Biochemist: The starting design is an antibody Fv against a 1,4-alpha-glucan branching enzyme from Alphaproteobacteria.

The target sequence, possibly a single domain, is: MSDSMTTTSHTDIRQWAERHDAVPAKVEETGGEMGEGILRLDFGRDNEGLEQCSWDEWFAIFDENKLALLYQPDNDNSTFNKIVSR

The starting Fv is: VH: EVQLVESGGGLVQPGGSLRLSCAASGFTFSLFDMNWVRQAPGKGLEWVGEIFDKNNLGTTHYAESVKGRFTISRDDSKNSLYLQMNSLKTEDTAVYYCARSPDDGFIGNNEDLYKAPWGQGTTVTVSS VL: DIVMTQTPLSLSVTPGQPASISCKSSQSLLHGDVPPLLNWVLQKPGQSPQRLIYEASKLDSGVPDRFSGSGSGTDFTLKISRVEAEDVGVYYCMQEIITVTFGQGTKLEIK

Here is the predicted structure of the unmutated complex.
Amino acid sequence: MSDSMTTTSHTDIRQWAERHDAVPAKVEETGGEMGEGILRLDFGRDNEGLEQCSWDEWFAIFDENKLALLYQPDNDNSTFNKIVSR
Amino acid sequence: EVQLVESGGGLVQPGGSLRLSCAASGFTFSLFDMNWVRQAPGKGLEWVGEIFDKNNLGTTHYAESVKGRFTISRDDSKNSLYLQMNSLKTEDTAVYYCARSPDDGFIGNNEDLYKAPWGQGTTVTVSS
Amino acid sequence: DIVMTQTPLSLSVTPGQPASISCKSSQSLLHGDVPPLLNWVLQKPGQSPQRLIYEASKLDSGVPDRFSGSGSGTDFTLKISRVEAEDVGVYYCMQEIITVTFGQGTKLEIK
């Protein structure tokens, strides 16, 4: 049974995402306050409702809002992830 | 306003099949994970399974009690979630709810992103 | 599977008095320094369930601040500082790490 873990490490998150062919993204802005929005990792490259962004921007929002990634790093077949609060 | 409406419930014999639908409106359906949860008469809530959003490849997860018998799917072009139930047992008798997973990692004032809405439920009765 | 065990299963409370519901998980829900993915859900009579609390202690939008959640690891508590008539229903704790598991439910009644 694969364990889930949390991380705030930019290096770990980026390496995991890139291993699973994911890119940093956020939900397209429809209005809101600065710093608002949903961060996503985009595995599908569908882009429907998502705006791809740089890792620099992604991590700036991630850190500013005190977020963490819940994921399964020891299961190479899992793309399970959830953005949670620190 | 976010709305989820289940349909397709009914009476079916043990060993039979039934397909439930959940029509979604008021949000961008393809961006959210979706769940099925059931409640047997006079009993508590039991999770049935989940399907990830389109950008996380639509991966599914199931409770052990339904693995191999139930299949969750979604059609993002129709804003619809489905539950195909095969090899039904009397123990599957329940009200079935669809529910949207919220995005709790968002910090801000967009109330709709934090909501975890549930539908009104559709009743499945498995009886000989 | 993670088993969620609630106590008590039934609770009868005088209006205006506090109420407390305990939830214990069979495995730790602790994942580093982040809040546990532990939710509290209320099902009022004749209604669909609705989430009250997420991440163990954060109130959902529109939930009165007389509700509070606390706990970590395996032990979690929902408290209502002043029970009102509209609070009747069945309260479930629920974990959602990889799969989702509900507690048995606690029926709250006004006496």

How does it sit?

Structural biologist: All structures and outcomes here are computed rather than measured, with each effect resting on how a structure prediction model scores the interface. H: and L: mark the binder's heavy and light chains, target residues have no prefix, and numbering is sequential along each chain.

CDR-H3 lies against G37, I38, N65 and L67, with a salt bridge to R40 and a backbone hydrogen bond to I83. CDR-H1 meets V27 and L50, while CDR-H2 covers F43, T79 and F80. CDR-L1 reaches both ends of the target chain, and CDR-L3 contacts Q72, F80 and K82. Each round is compared with the incumbent, the best design so far.

Biochemist: What does L:H31L do in CDR-L1?

Structural biologist: It is about level by the score, so the starting design stays. Histidine rests against S4, T6 and L70 and hydrogen-bonds to the S4 backbone. Leucine keeps only the L70 contact and a bond from its own backbone to T6. Elsewhere, H:D53 gains a salt bridge to R40 and H:N56 loses its bond to the T79 backbone, so the changes may cancel.

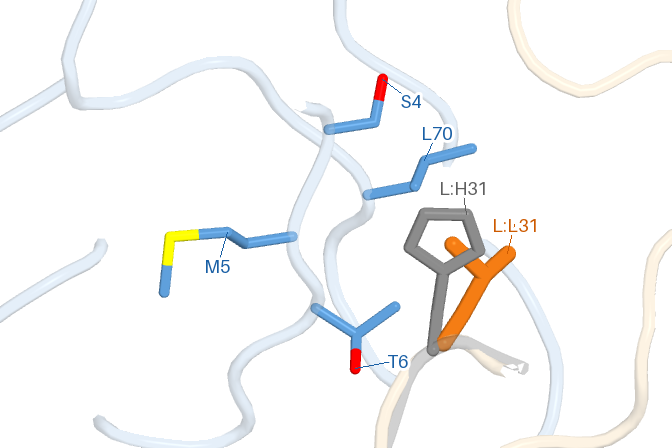
L:H31L beside S4, T6 and L70, with the old side chain gray, the new one orange and target residues blue. Here and below, any dashes link polar atoms that lie close in one sampled model; the description keeps to bonds found in a majority of the models.

Biochemist: And H:F106L, in CDR-H3?

Structural biologist: Predicted binding is essentially unchanged, and phenylalanine stays. Its ring lies against G37 and I38, whereas leucine only grazes G37. That suggests the ring's packing contributes little.

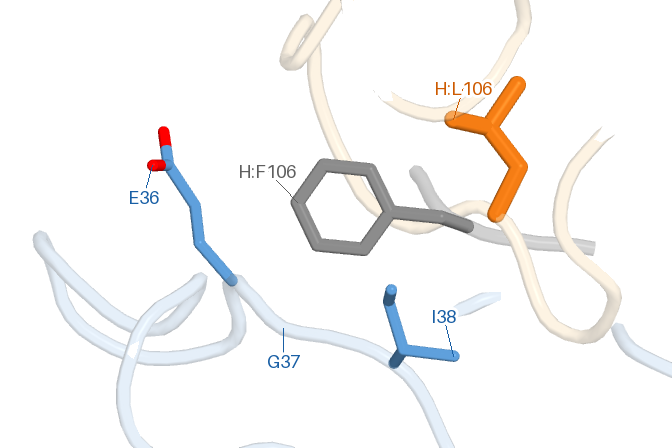
H:F106L near E36, G37 and I38.

Biochemist: What about H:N55S, in CDR-H2?

Structural biologist: It is predicted to bind more tightly and becomes the incumbent. Asparagine touches L50 and makes backbone hydrogen bonds with F43 and G44. Serine keeps the F43 bond and settles against R40. Nearby, H:D53 gains a salt bridge to R40, and H:K54 bonds to the E48 backbone. The smaller side chain may let the loop seat more favorably.

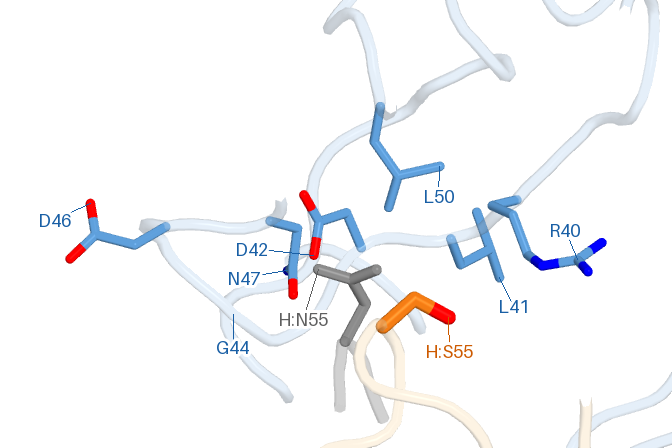
H:N55S among R40, D42, G44 and L50.

Biochemist: How does H:F106H fare?

Structural biologist: The score hardly moves, and the replacement is not kept. In this incumbent, phenylalanine only brushes G37 and I38, and histidine brushes I38 alone. H:I107 picks up G37 and L:I98 picks up S4, without evident benefit. Neither ring seems to be an anchor.

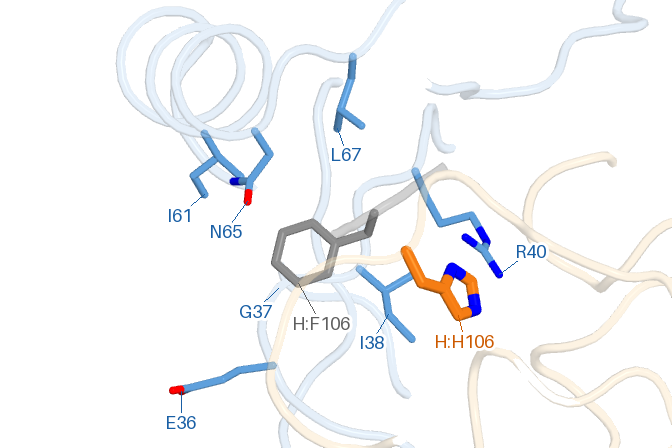
H:F106H with G37, I38, N65 and L67.

Biochemist: What happens with H:G26D, in CDR-H1?

Structural biologist: It is predicted to bind about as well, so glycine remains. Neither residue makes a lasting contact with the target, which probably explains why the added charge goes unnoticed.

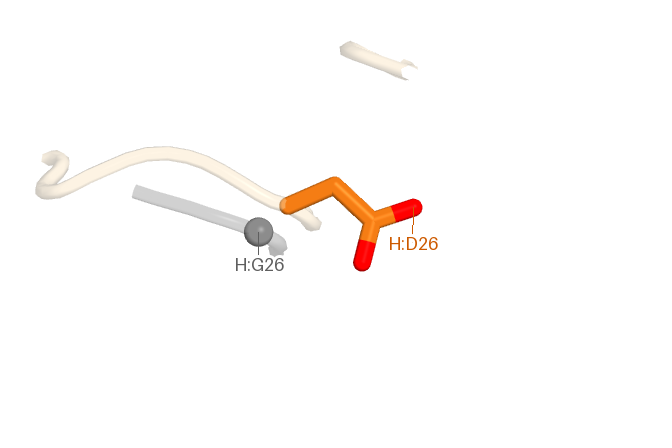
H:G26D, with no target residue close enough to be drawn.

Biochemist: And H:N56Y, back in CDR-H2?

Structural biologist: That is far inferior by the score and is dropped. Asparagine fits against F43 and T79, hydrogen-bonding to both the side chain and backbone of T79. The tyrosine variant cannot be placed reliably, so its contacts are unknown. Plausibly, a large ring cannot reproduce the short amide's bonding geometry.

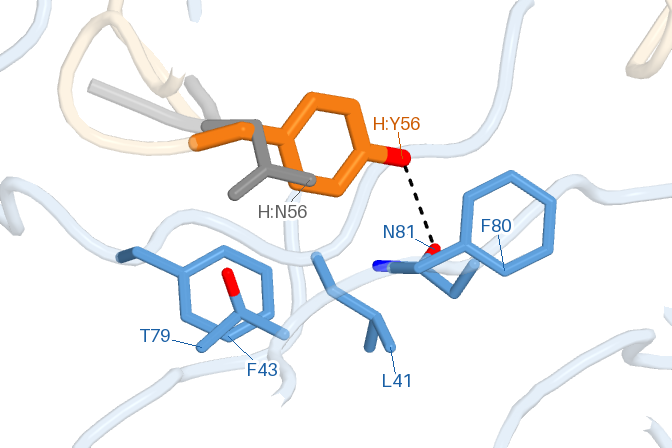
H:N56Y near F43, T79 and F80.

Biochemist: What does H:S55D do?

Structural biologist: It is predicted to bind more weakly, so serine stays. Aspartate makes backbone bonds with F43 and G44 and touches L50, much as asparagine does, but gives up serine's R40 contact and sits against D42. Repulsion between the carboxylates is a likely cost, apparently outweighing gains between H:I107 and G37 and between L:E96 and K82.

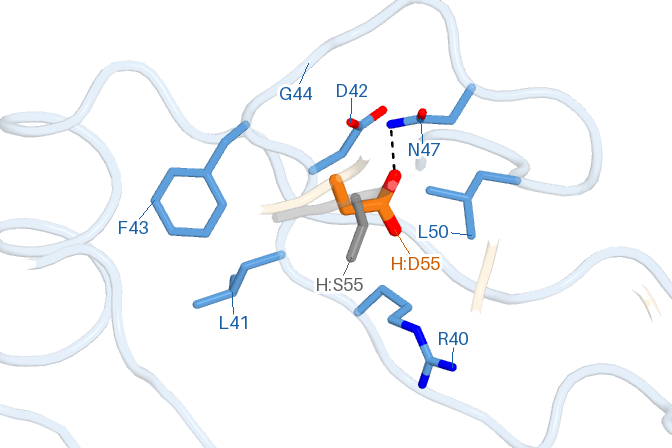
H:S55D among R40, D42, F43 and L50.

Biochemist: And H:S55E?

Structural biologist: Glutamate is also inferior to serine by the score and is set aside. There is no dependable pose to compare with serine's contacts at R40 and F43. Extra length and negative charge near D42 could both matter, an inference consistent with small, neutral serine leading the residues tried here.

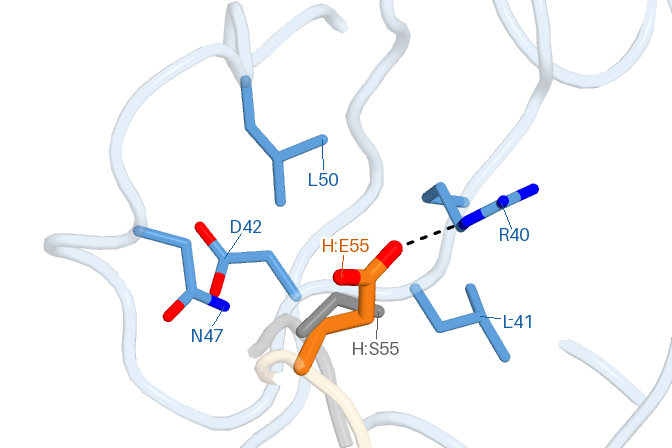
H:S55E near R40, D42 and N47.

Biochemist: What comes of L:I98F, in CDR-L3?

Structural biologist: It is far superior by the score and joins H:N55S in the incumbent. Both side chains lie against Q72 and F80, but an aromatic ring may fit F80 better. The surroundings also shift: framework residue H:H61 reaches F80, L:L37 meets L70, and the L:I97 backbone bonds to S4. Meanwhile, L:V34 leaves V84 and the L:E96 backbone loses its bond to K82. Some of the gain may come from this wider adjustment.

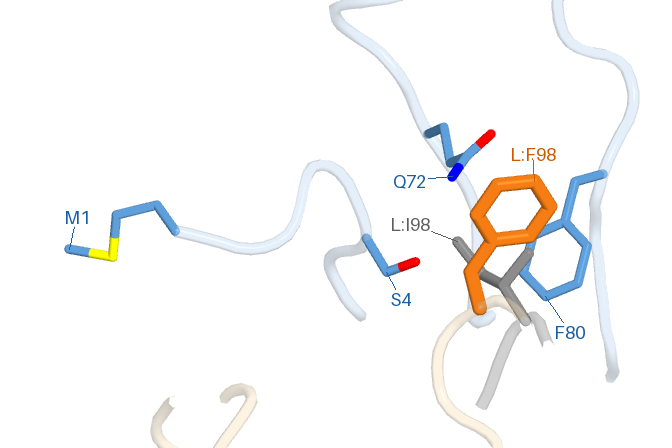
L:I98F beside S4, Q72 and F80.

Biochemist: How does H:F106I compare with that incumbent?

Structural biologist: It is predicted to bind more tightly and is carried forward. Phenylalanine leans on I38, while isoleucine only skims G37, N65 and L67, so its own contacts do not explain the gain. Its neighbors may: H:D104 gains a salt bridge to R40, and both H:D104 and H:G105 gain bonds to the I83 backbone, although L:L37 loses L70. A beta-branched side chain might favor this loop shape. Leucine and histidine make no difference, but those rounds use earlier incumbents, so the comparison is imperfect.

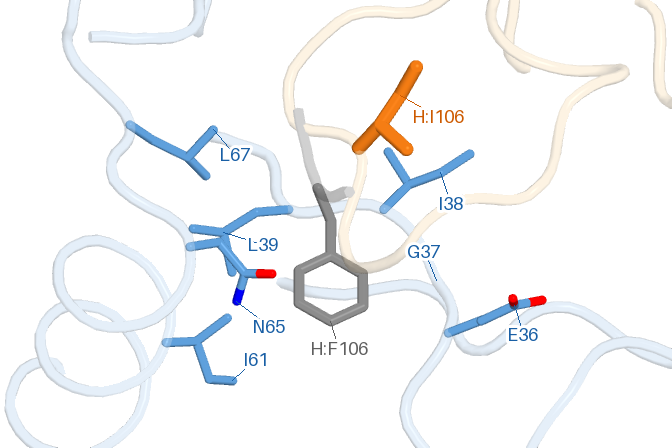
H:F106I among G37, I38, N65 and L67.

Biochemist: What about the adjacent replacement, H:G105L?

Structural biologist: Predicted binding is far weaker, and glycine is retained. Glycine's backbone hydrogen-bonds to the backbones of L39 and I83. Leucine touches the same residues but loses those bonds. H:D104 also loses its hold on R40, and H:D103 leaves I38. New contacts elsewhere, including L:E55 with S85, do not compensate. Having no side chain probably lets the loop approach these strands closely.

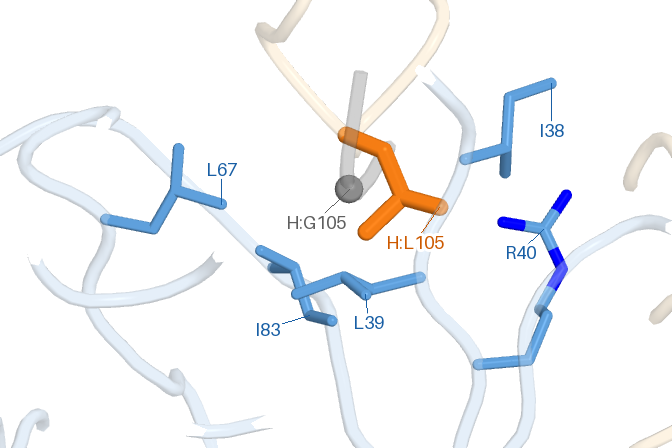
H:G105L with L39, R40 and I83.

Biochemist: And L:F98T?

Structural biologist: By the score it is far inferior, so phenylalanine stays. Threonine hydrogen-bonds to S4 but gives up the packing against Q72 and F80. In CDR-H2, H:K54 loses N47 and H:S55 loses R40. Together with the isoleucine comparison, this suggests the site rewards a broad nonpolar surface.

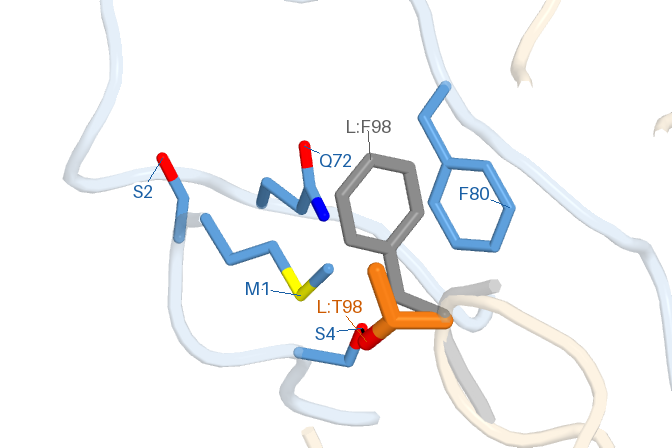
L:F98T near S4, Q72 and F80.

Biochemist: What does H:D103Y do in CDR-H3?

Structural biologist: It is predicted to bind more weakly and is not adopted. Aspartate touches I38 and forms a salt bridge with R40, whereas tyrosine finds no stable partner. H:D104 also loses its packing against I83, and H:L113 leaves E29. Removing the charge pair is a likely contributor.

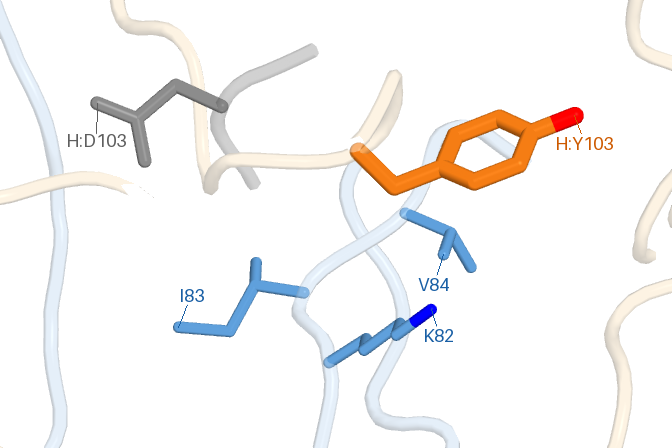
H:D103Y with K82, I83 and V84, the old binder laid onto the new pose.

Biochemist: And H:D103P?

Structural biologist: Proline is inferior by the score too, leaving aspartate in place. It preserves the I38 contact but cannot pair with R40. H:D104 loses its R40 salt bridge and its bond to I83, and L:E96 loses its salt bridge to K82. Both replacements point to the value of the acid, although proline may also distort the loop.

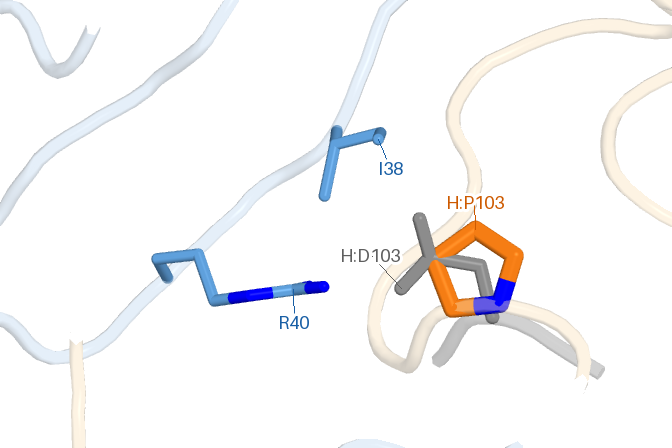
H:D103P beside I38 and R40.

Biochemist: How does H:I107V fare, farther along that loop?

Structural biologist: It roughly ties by the score, so the incumbent stands. Isoleucine spans E36 through L39 and touches I61. Valine keeps G37, I61 and the backbone bond to G37, and adds N65, while L:H31 loses its packing against T6. The shared backbone bond and branched hydrophobic shape may be sufficient.

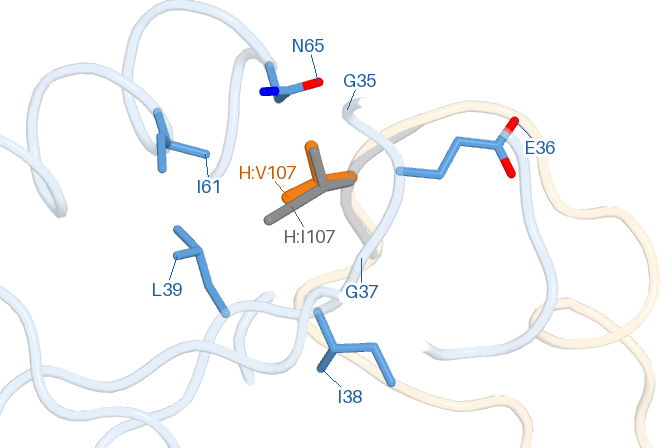
H:I107V among G37, I38, I61 and N65.

Biochemist: Which design is best overall?

Structural biologist: The one carrying H:N55S, H:F106I and L:I98F. It is far superior to the start by the score, and its interface is predicted with confidence.

Its sequence is: VH: EVQLVESGGGLVQPGGSLRLSCAASGFTFSLFDMNWVRQAPGKGLEWVGEIFDKSNLGTTHYAESVKGRFTISRDDSKNSLYLQMNSLKTEDTAVYYCARSPDDGIIGNNEDLYKAPWGQGTTVTVSS VL: DIVMTQTPLSLSVTPGQPASISCKSSQSLLHGDVPPLLNWVLQKPGQSPQRLIYEASKLDSGVPDRFSGSGSGTDFTLKISRVEAEDVGVYYCMQEIFTVTFGQGTKLEIK

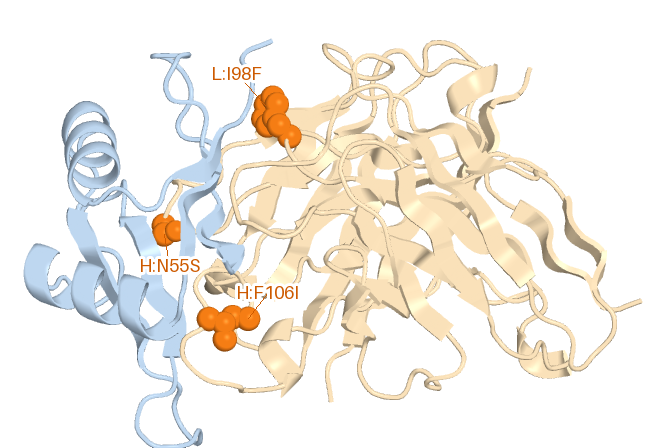
The whole final complex, with the target pale blue, the binder pale orange and side chains that differ from the start as orange spheres.

Biochemist: So what does this target want from a binder?

Structural biologist: The predictions favor acidic residues around R40, supplied by H:D53, H:D103 and H:D104, though only H:D103 is probed directly. They favor a CDR-H3 that bonds closely to the target backbone, with glycine at H:105, isoleucine at H:106, and either isoleucine or valine at H:107. Around T79 and F80, they prefer a short hydrogen-bonding amide at H:56 and an aromatic ring at L:98. H:55 does best small and neutral, while H:26 and L:31 tolerate the replacements tried.

They disfavor an acid at H:55 near D42, bulk at H:56 or H:105, loss of the charge at H:103, and a small polar residue at L:98.